# Designing a minibinder against flagellar FliJ

A helical surface that mixes greasy side chains with charged ones poses two demands: a binder must cover the hydrocarbon without leaving nearby charges stranded or facing their own kind. The target here, the flagellar protein FliJ from Bacillota, offered such a surface, with isoleucines and leucines set among lysines, arginines and glutamates. Every structure and binding outcome below came from calculation, with nothing measured at the bench.

Target sequence: MSKFKFKLETVLKIKIRIEDLRKIELREAELRSEKARIELCRWQDEVEANIRFYREKFQLRFIPEEANDYHRYLIWLNRQVDLAMLKLQECQREVAQCRQRLIEASKEKKVLEKLKEKAYRAYQAEQLNAEIKFLDELGTGRYIRDKIG

Starting binder, 67 residues: MTLEELMEKVEDFVEAVKEAGGEMSDELNDRLDEVADQIFEMNDEEPDIATHKQSEEMLEKLLEAVQ

A model of the two together, with the target as the first chain:
């Protein structure tokens, strides 16, 4: 009587490890995306704060030279928002790519897990059938039928 | 075992499978398990991003060879 042995066990072990590496990769990409989102929010808050400051400061007095300086600074801040948004979009694309790679690795692992489960059920059925045949030979004298002469 | 030694073992295994015409003997299956376990061990001992990438690359080479 043999122990159950899955022919593709090493391949399954490899696919499990690859899936684990994909999970780590995805988590790291998600952290980069979150950092980028926080940075974008910081720049957006800075833009809003400066618009509010400009509105309050120049309600009481208007100085054209200061208004020009303020407009140039606001343009620069909006460029920082644009750059942060592009970075976030890049990080979000990376997350989507990592997520898709994990899905593929999970599917490949599941195929082998199902094959292993199927092979194990076949092994169990064979072991049960062999036990039944052994017990039947003890009770029915099947040895006589197999004997020639 | 160094990364370079392990990479050489992977390439030697891939070539051995090619010489066997893609047929996986019991010996080749044992070598696959041994090489895979060594890659797992290296990855577990040095869990940084560069080691993870190298481990992934070597494992995928092993899979390609046996498919």
């Amino acid at each position: 009587m043999s122990k159950f042995k899955f022919k593709l066990e090493t391949v399954l072990k490899i696919k499990i490890r690859i899936e684990d590496l994909r999970k780590i990769e995805l988590r790291e990409a998600e952290l980069r995306s979150e950092k980028a989102r926080i940075e974008l929010c910081r720049w957006q808050d800075e833009v809003e704060a400066n618009i509010r400051f400009y509105r309050e400061k120049f309600q009481l007095r208007f100085i054209p030279e200061e208004a020009n300086d303020y407009h140039r600074y606001l343009i620069w801040l909006n460029r920082q928002v644009d750059l942060a948004m592009l970075k976030l979009q890049e990080c979000q694309r990376e997350v989507a790519q990592c997520r898709q790679r994990l899905i593929e690795a999970s599917k490949e692992k599941k195929v082998l897990e199902k094959l292993k489960e199927k092979a194990y059920r076949a092994y169990q059925a064979e072991q049960l059938n062999a036990e039944i045949k052994f017990l039947d030979e003890l009770g029915t004298g099947r040895y006589i039928r197999d004997k020639i002469g | 075992m160094t990364l370079e030694e392990l990479m050489e073992k992977v390439e030697d295994f891939v070539e051995a499978v090619k010489e066997a015409g893609g047929e996986m003997s019991d010996e080749l299956n044992d070598r696959l398990d041994e090489v895979a376990d060594q890659i797992f061990e290296m990855n577990d001992e040095e869990p940084d991003i560069a080691t993870h990438k190298q481990s992934e690359e070597m494992l995928e080479k092993l899979l390609e060879a046996v498919q």

The binder met FliJ through its second and third helices. Each round edited the parent, meaning the best design so far, and was compared with it.

## Round 1: D33P, L62Y

Binder Asp33, in helix 2, had hydrogen-bonded to and packed against FliJ Thr10 while forming a salt bridge with FliJ Lys13. Leu62, in binder helix 3, had rested on FliJ Ile14.

Predicted affinity was far lower, and no reliable pose emerged. Proline removes the charge and a backbone hydrogen-bond donor, so it may have disrupted helix 2, though the bulkier tyrosine could also have contributed.

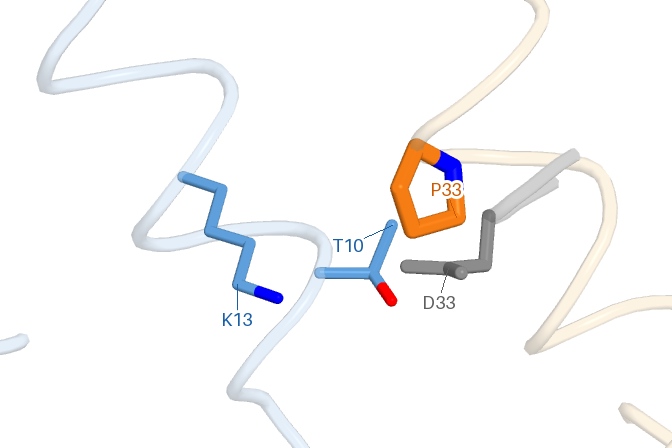
D33P beside FliJ Thr10 and Lys13, with the old side chain in gray, the new one in orange and target residues in blue. Throughout, dashed lines are the polar contacts of just the one model drawn; only those that persist from model to model count as bonds in the text.

## Round 2: D33L, F40I, D44W, L63W

Besides binder Asp33, these edits replaced Phe40, which lay across FliJ Lys13, Ile14 and Arg17; Asp44, which paired with that arginine; and Leu63, which touched FliJ Ile14.

The variant ranked far lower and could not be placed with confidence. Losing two acids that faced basic residues was a plausible cause, as was reshaping the hydrophobic contact.

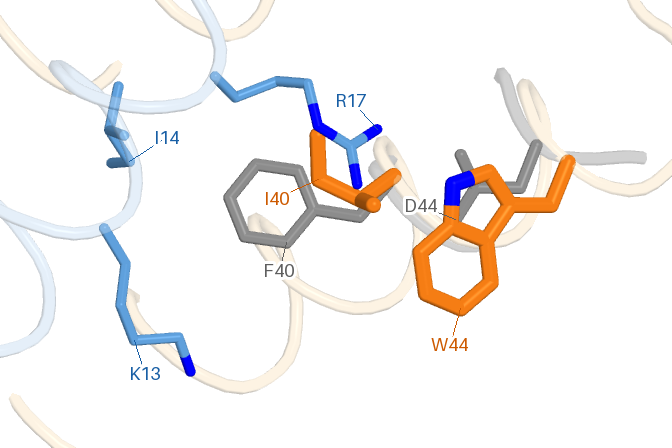
F40I and D44W, overlaid on the parent's pose, near FliJ Lys13, Ile14 and Arg17.

## Round 3: D33Q, L62K

Binder Asp33, the partner of FliJ Thr10 and Lys13, became glutamine. Leu62, against FliJ Ile14, became lysine.

Computed binding went down sharply, leaving the pose uncertain. Glutamine can hydrogen-bond but cannot form a salt bridge, and lysine brought charge to a greasy spot. Either might have mattered.

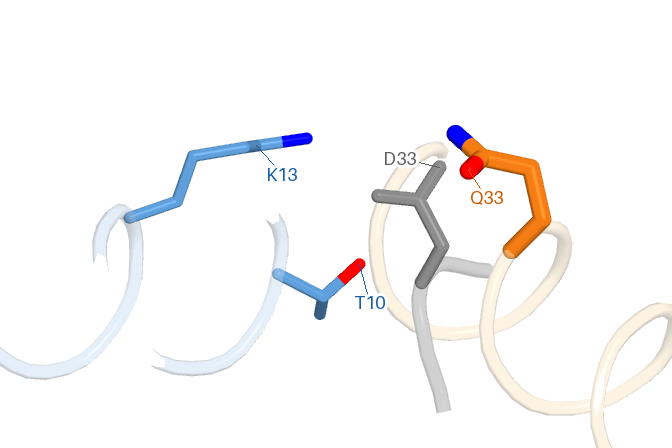
D33Q, overlaid on the parent's pose, with FliJ Thr10 and Lys13.

## Round 4: D37N, I49L, E60D, L62F

The binder's Asp37 and Glu60 had formed salt bridges with FliJ Lys13 and Arg22, respectively. Its Ile49 had packed against FliJ Glu28, and its Leu62 against FliJ Ile14.

Though fairly conservative, the set was predicted to be strongly deleterious. No dependable complex was available to explain why, but neutralizing one acid and shortening another may have compromised their pairings.

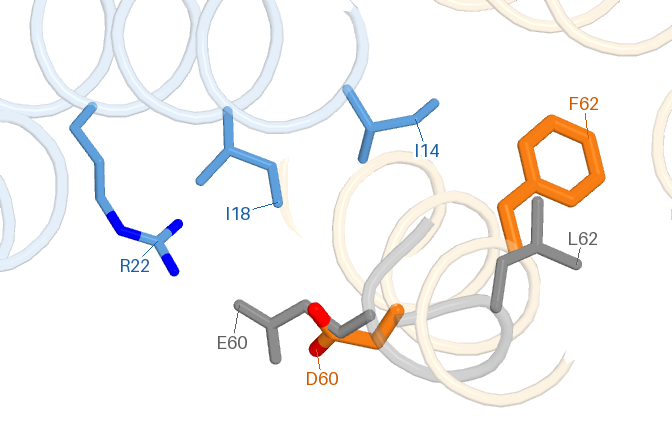
E60D and L62F with FliJ Ile14, Ile18 and Arg22.

## Round 5: E60R, V66I

In binder helix 3, Glu60 had paired with FliJ Arg22, while Val66 had only grazed FliJ Val11.

This variant ranked lower. Arg60 found no lasting partner, and Ile66 remained marginal. Binder Leu59 lost its packing on FliJ Arg17 and Ile18, and binder Leu62 left FliJ Ile14. Repulsion between the new arginine and the target's Arg22 may have loosened the helix from the site.

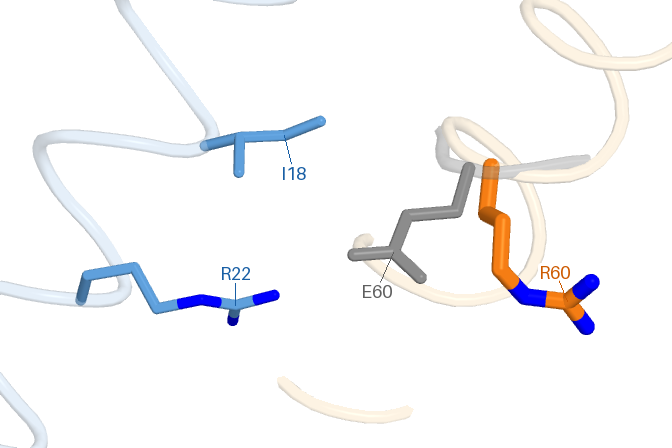
E60R near FliJ Ile18 and Arg22.

## Round 6: D33H, I49K

These edits lay at opposite ends of the interface, where binder Asp33 had engaged FliJ Thr10 and Lys13, and binder Ile49 had touched FliJ Glu28.

The pair was predicted to weaken binding greatly. His33 only brushed the aspartate's former partners, and Lys49 sat near the like-charged FliJ Arg32. Binder Leu63 gained FliJ Val11, but the binder's Asp37 lost FliJ Lys13 and its Leu59 lost FliJ Arg17. Poorer charge matching at both ends probably contributed.

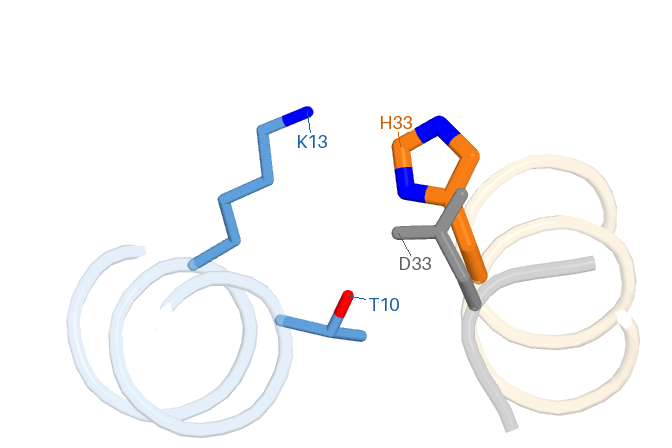
D33H beside FliJ Thr10 and Lys13.

## Round 7: D37E, I49R, L59K, L63F

Binder Leu59 had nestled among FliJ Ile14, Arg17 and Ile18, with binder Leu63 also on Ile14. The binder's Asp37 had paired with FliJ Lys13, and its Ile49 had met FliJ Glu28.

Predicted affinity was much lower, with no trustworthy pose. A lysine amid hydrocarbon and beside an arginine was a likely liability, although the edits were not separated.

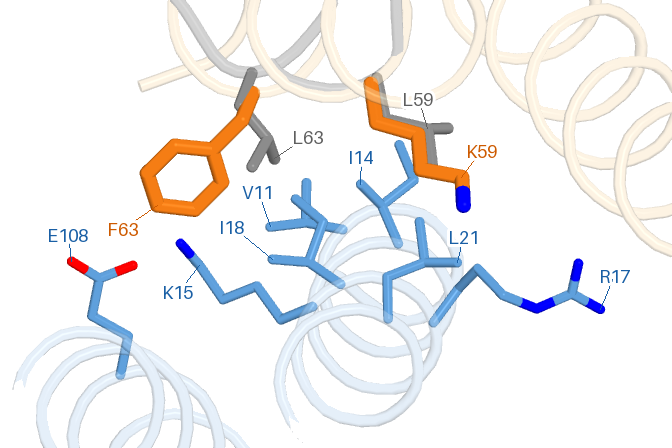
L59K and L63F, overlaid on the parent's pose, near FliJ residues including Ile14, Arg17 and Ile18.

## Round 8: H52N, E56D

In binder helix 3, His52 had packed on FliJ Leu21 and Ile24. Glu56 had leaned on FliJ Arg22 and formed salt bridges with it and FliJ Arg101, while lying close to the like-charged FliJ Glu25.

Computed binding went up, and this design became the parent. Asn52 kept only Leu21; Asp56 kept the Arg22 bridge and stayed near Glu25. Elsewhere, binder Asn43 gained a hydrogen bond to FliJ Arg17, and binder Glu60 packed on FliJ Ile18. The shorter side chains may together have let the helices settle more snugly.

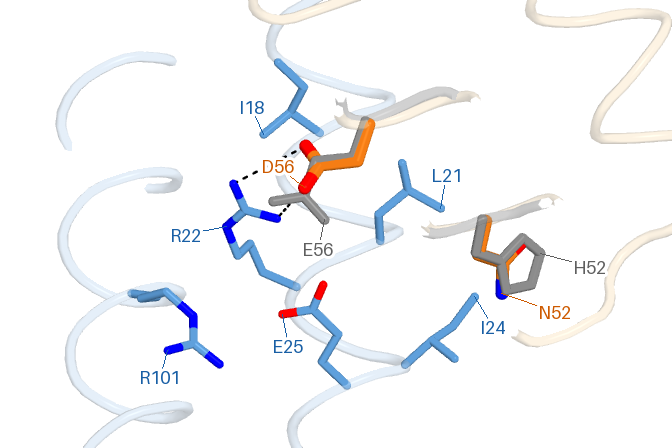
E56D and H52N with FliJ residues including Leu21, Arg22, Ile24, Glu25 and Arg101.

## Round 9: D33N, A36L, L62F, V66L

Binder Asp33 had engaged FliJ Thr10 and Lys13. The binder's Ala36 and Leu62 had packed on FliJ Ile14, and its Val66 had skimmed FliJ Val11.

The combination ranked far lower, and its placement was unresolved. Asparagine retained aspartate's shape without its charge, while the larger side chains may have crowded Ile14.

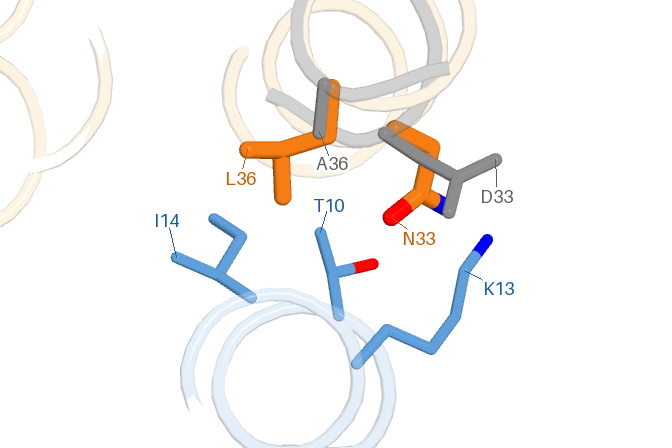
D33N and A36L, overlaid on the parent's pose, with FliJ Thr10, Lys13 and Ile14.

## Round 10: M7Q, E46N, I49V, E60L

Neither Met7 in binder helix 1 nor Glu46 in a binder loop had steadily touched the target. Binder Ile49 had met FliJ Glu28, and binder Glu60 had contacted FliJ Ile18 and Arg22.

These edits were predicted to be highly deleterious. Gln7, Asn46 and Val49 made no stable contact, and Leu60 kept only Ile18. Binder Asp56 gained a bridge to FliJ Arg17, but the binder's Asp33, Ala36 and Asn43 lost FliJ Lys13, Ile14 and Arg17, respectively. That suggested a shifted pose, with no clear single cause.

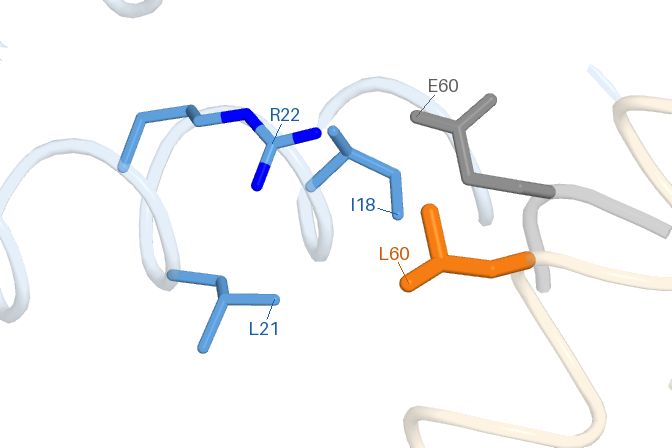
E60L near FliJ Ile18, Leu21 and Arg22.

## Round 11: E8Q, N29W, I49V, E60H

Binder Glu8, in helix 1, and Asn29, in helix 2, had lacked steady target contacts. Binder Ile49 had touched FliJ Glu28, while binder Glu60 had packed on FliJ Ile18 and paired with FliJ Arg22.

Predicted affinity was higher, so all four edits passed into the new parent. Trp29 covered FliJ Leu8 and Val11, and His60 kept Ile18 without the salt bridge. Val49 scarcely reached Glu28, Gln8 stayed off the target, and binder Leu62 lost FliJ Ile14. The indole's added hydrophobic coverage was a plausible benefit, though it was never tested alone.

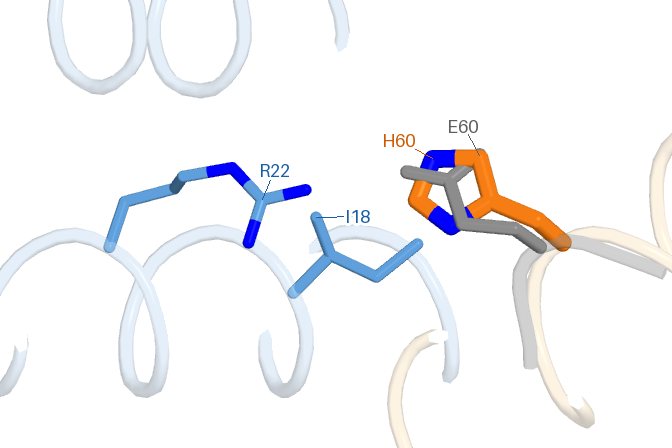
E60H with FliJ Ile18 and Arg22.

## Round 12: L32D, D33A, N43S, H60S

Binder Leu32 and Asp33 had both contacted FliJ Thr10, with Asp33 also bridging to FliJ Lys13. The binder's Asn43 had hydrogen-bonded to FliJ Arg17, and its His60 had rested on FliJ Ile18.

Computed binding went down steeply, and no credible pose remained. The smaller side chains probably gave up packing and polar contacts, which an acid at the neighbouring position 32 evidently did not offset.

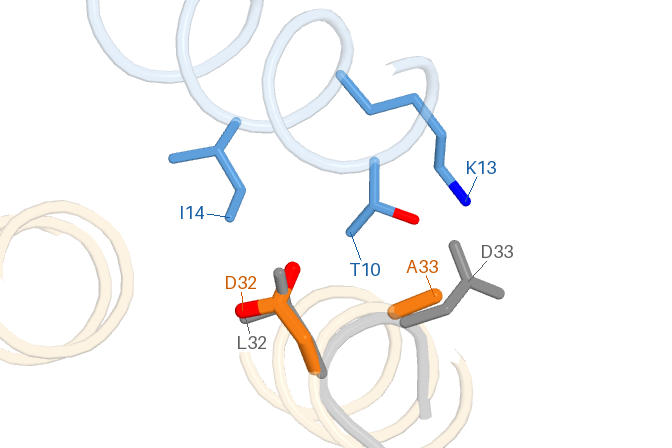
D33A and L32D, overlaid on the parent's pose, near FliJ Thr10, Lys13 and Ile14.

## Round 13: L32M, E41A

In binder helix 2, Leu32 had packed against FliJ Thr10, whereas Glu41 had no consistent target partner.

The pair was predicted to be neutral and was not carried forward. Met32 kept Thr10, Ala41 stayed clear, and binder Leu62 regained FliJ Ile14. Methionine apparently supplied much the same nonpolar surface as leucine.

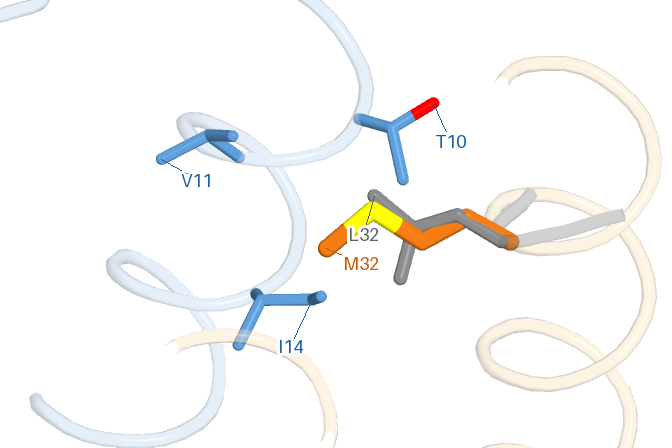
L32M with FliJ Thr10, Val11 and Ile14.

## Round 14: W29H, D44Q, D56W, L63Q

Binder Trp29 had covered FliJ Leu8 and Val11, and binder Leu63 had touched FliJ Ile14. Binder Asp44 had paired with FliJ Arg17. In this parent, binder Asp56 bridged to FliJ Arg101 as well as Arg22, still near Glu25.

The set was predicted to weaken binding severely, and the complex could not be modelled reliably. Removing acids opposite arginines while making greasy contacts more polar likely undermined both kinds of interaction.

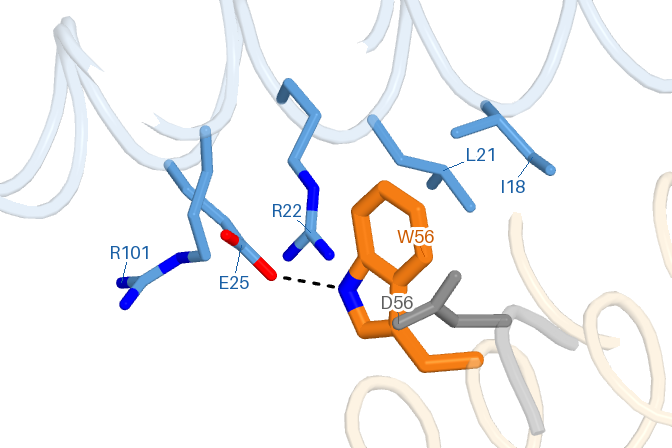
D56W near FliJ residues including Arg22, Glu25 and Arg101.

## Round 15: M7Q, E64A

Binder Met7, in helix 1, and Glu64, in helix 3, had made no persistent contact with FliJ.

The variant ranked about level with the parent, which was retained. Neither replacement engaged the target, probably explaining the indifference. This also suggested that M7Q had not by itself caused the drop in round 10.

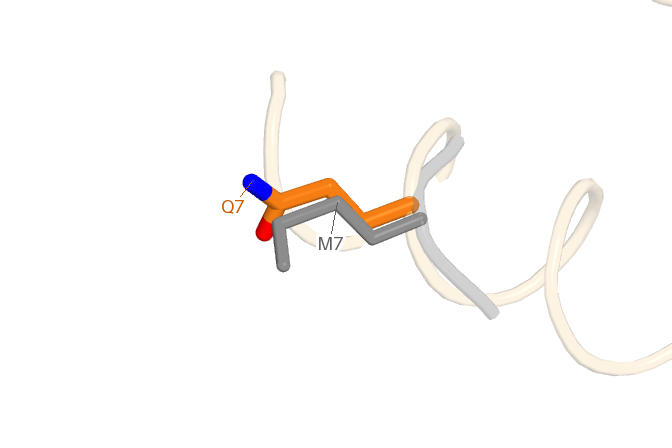
M7Q, with no target residue close enough to be drawn.

## Round 16: W29V, D37Q, N43Y, N52F

Binder Trp29 had packed on FliJ Leu8 and Val11, and binder Asn52 on FliJ Leu21. The binder's Asp37 had paired with FliJ Lys13, and its Asn43 had hydrogen-bonded to FliJ Arg17.

Predicted affinity was lower. Tyr43 and Phe52 both packed on FliJ Leu21 and Ile24, Phe52 also reached FliJ Glu25, and binder Leu62 regained FliJ Ile14. However, Val29 merely grazed FliJ Thr10, and Gln37 had no steady partner. The added aromatic packing apparently did not repay the lost tryptophan coverage and polar contacts.

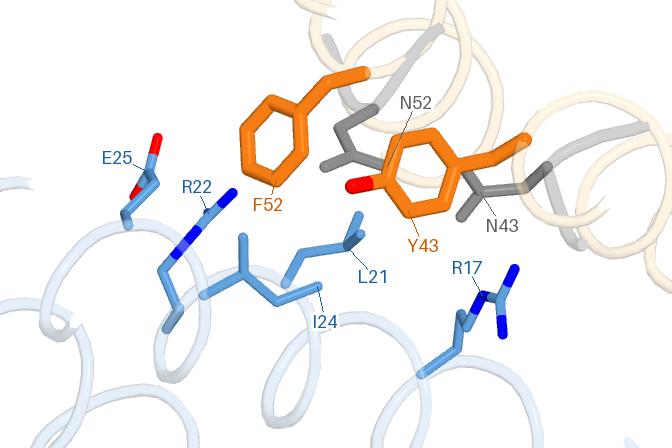
N52F and N43Y with FliJ Arg17, Leu21, Arg22, Ile24 and Glu25.

## What FliJ wants from a binder

The best design came from round 11 and carried E8Q, N29W, I49V, H52N, E56D and E60H. It ranked far higher than the start, with a confidently predicted interface.

Final sequence: MTLEELMQKVEDFVEAVKEAGGEMSDELWDRLDEVADQIFEMNDEEPDVATNKQSDEMLHKLLEAVQ

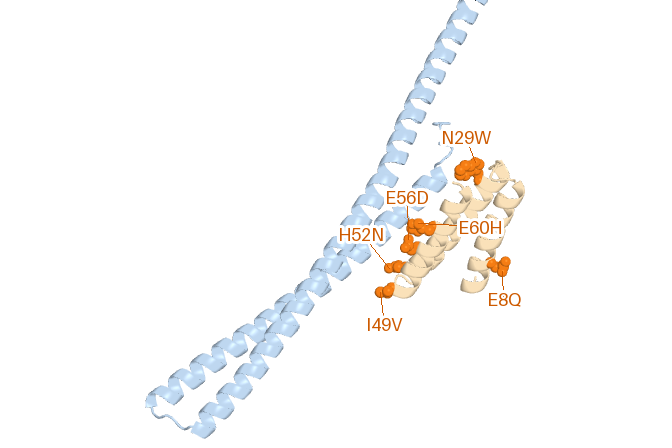
The whole final complex, with FliJ in pale blue, the binder in pale orange and side chains that differ from the start as orange spheres.

The predictions favored hydrophobic coverage bordered by acids. Binder Ala36, Phe40, Leu59 and Leu63 surrounded FliJ Ile14, while binder Leu59 and His60 covered FliJ Ile18. Binder Trp29 extended the interface to FliJ Leu8 and Val11, and either leucine or methionine at binder position 32 suited FliJ Thr10.

Among polar contacts, the models favored binder aspartates at 33 and 37 for FliJ Lys13, at 44 for FliJ Arg17, and at 56 for FliJ Arg22 and Arg101. Binder Asn43 added a hydrogen bond to FliJ Arg17, and the compact binder Asn52 sufficed against FliJ Leu21. The salt bridge from binder position 60 appeared dispensable.

The predictions argued against replacing binder Asp33, placing lysine or arginine at binder positions 49, 59, 60 or 62, and adding bulk around FliJ Ile14. Because every edit came with others, these preferences rest on patterns across variants rather than isolated effects.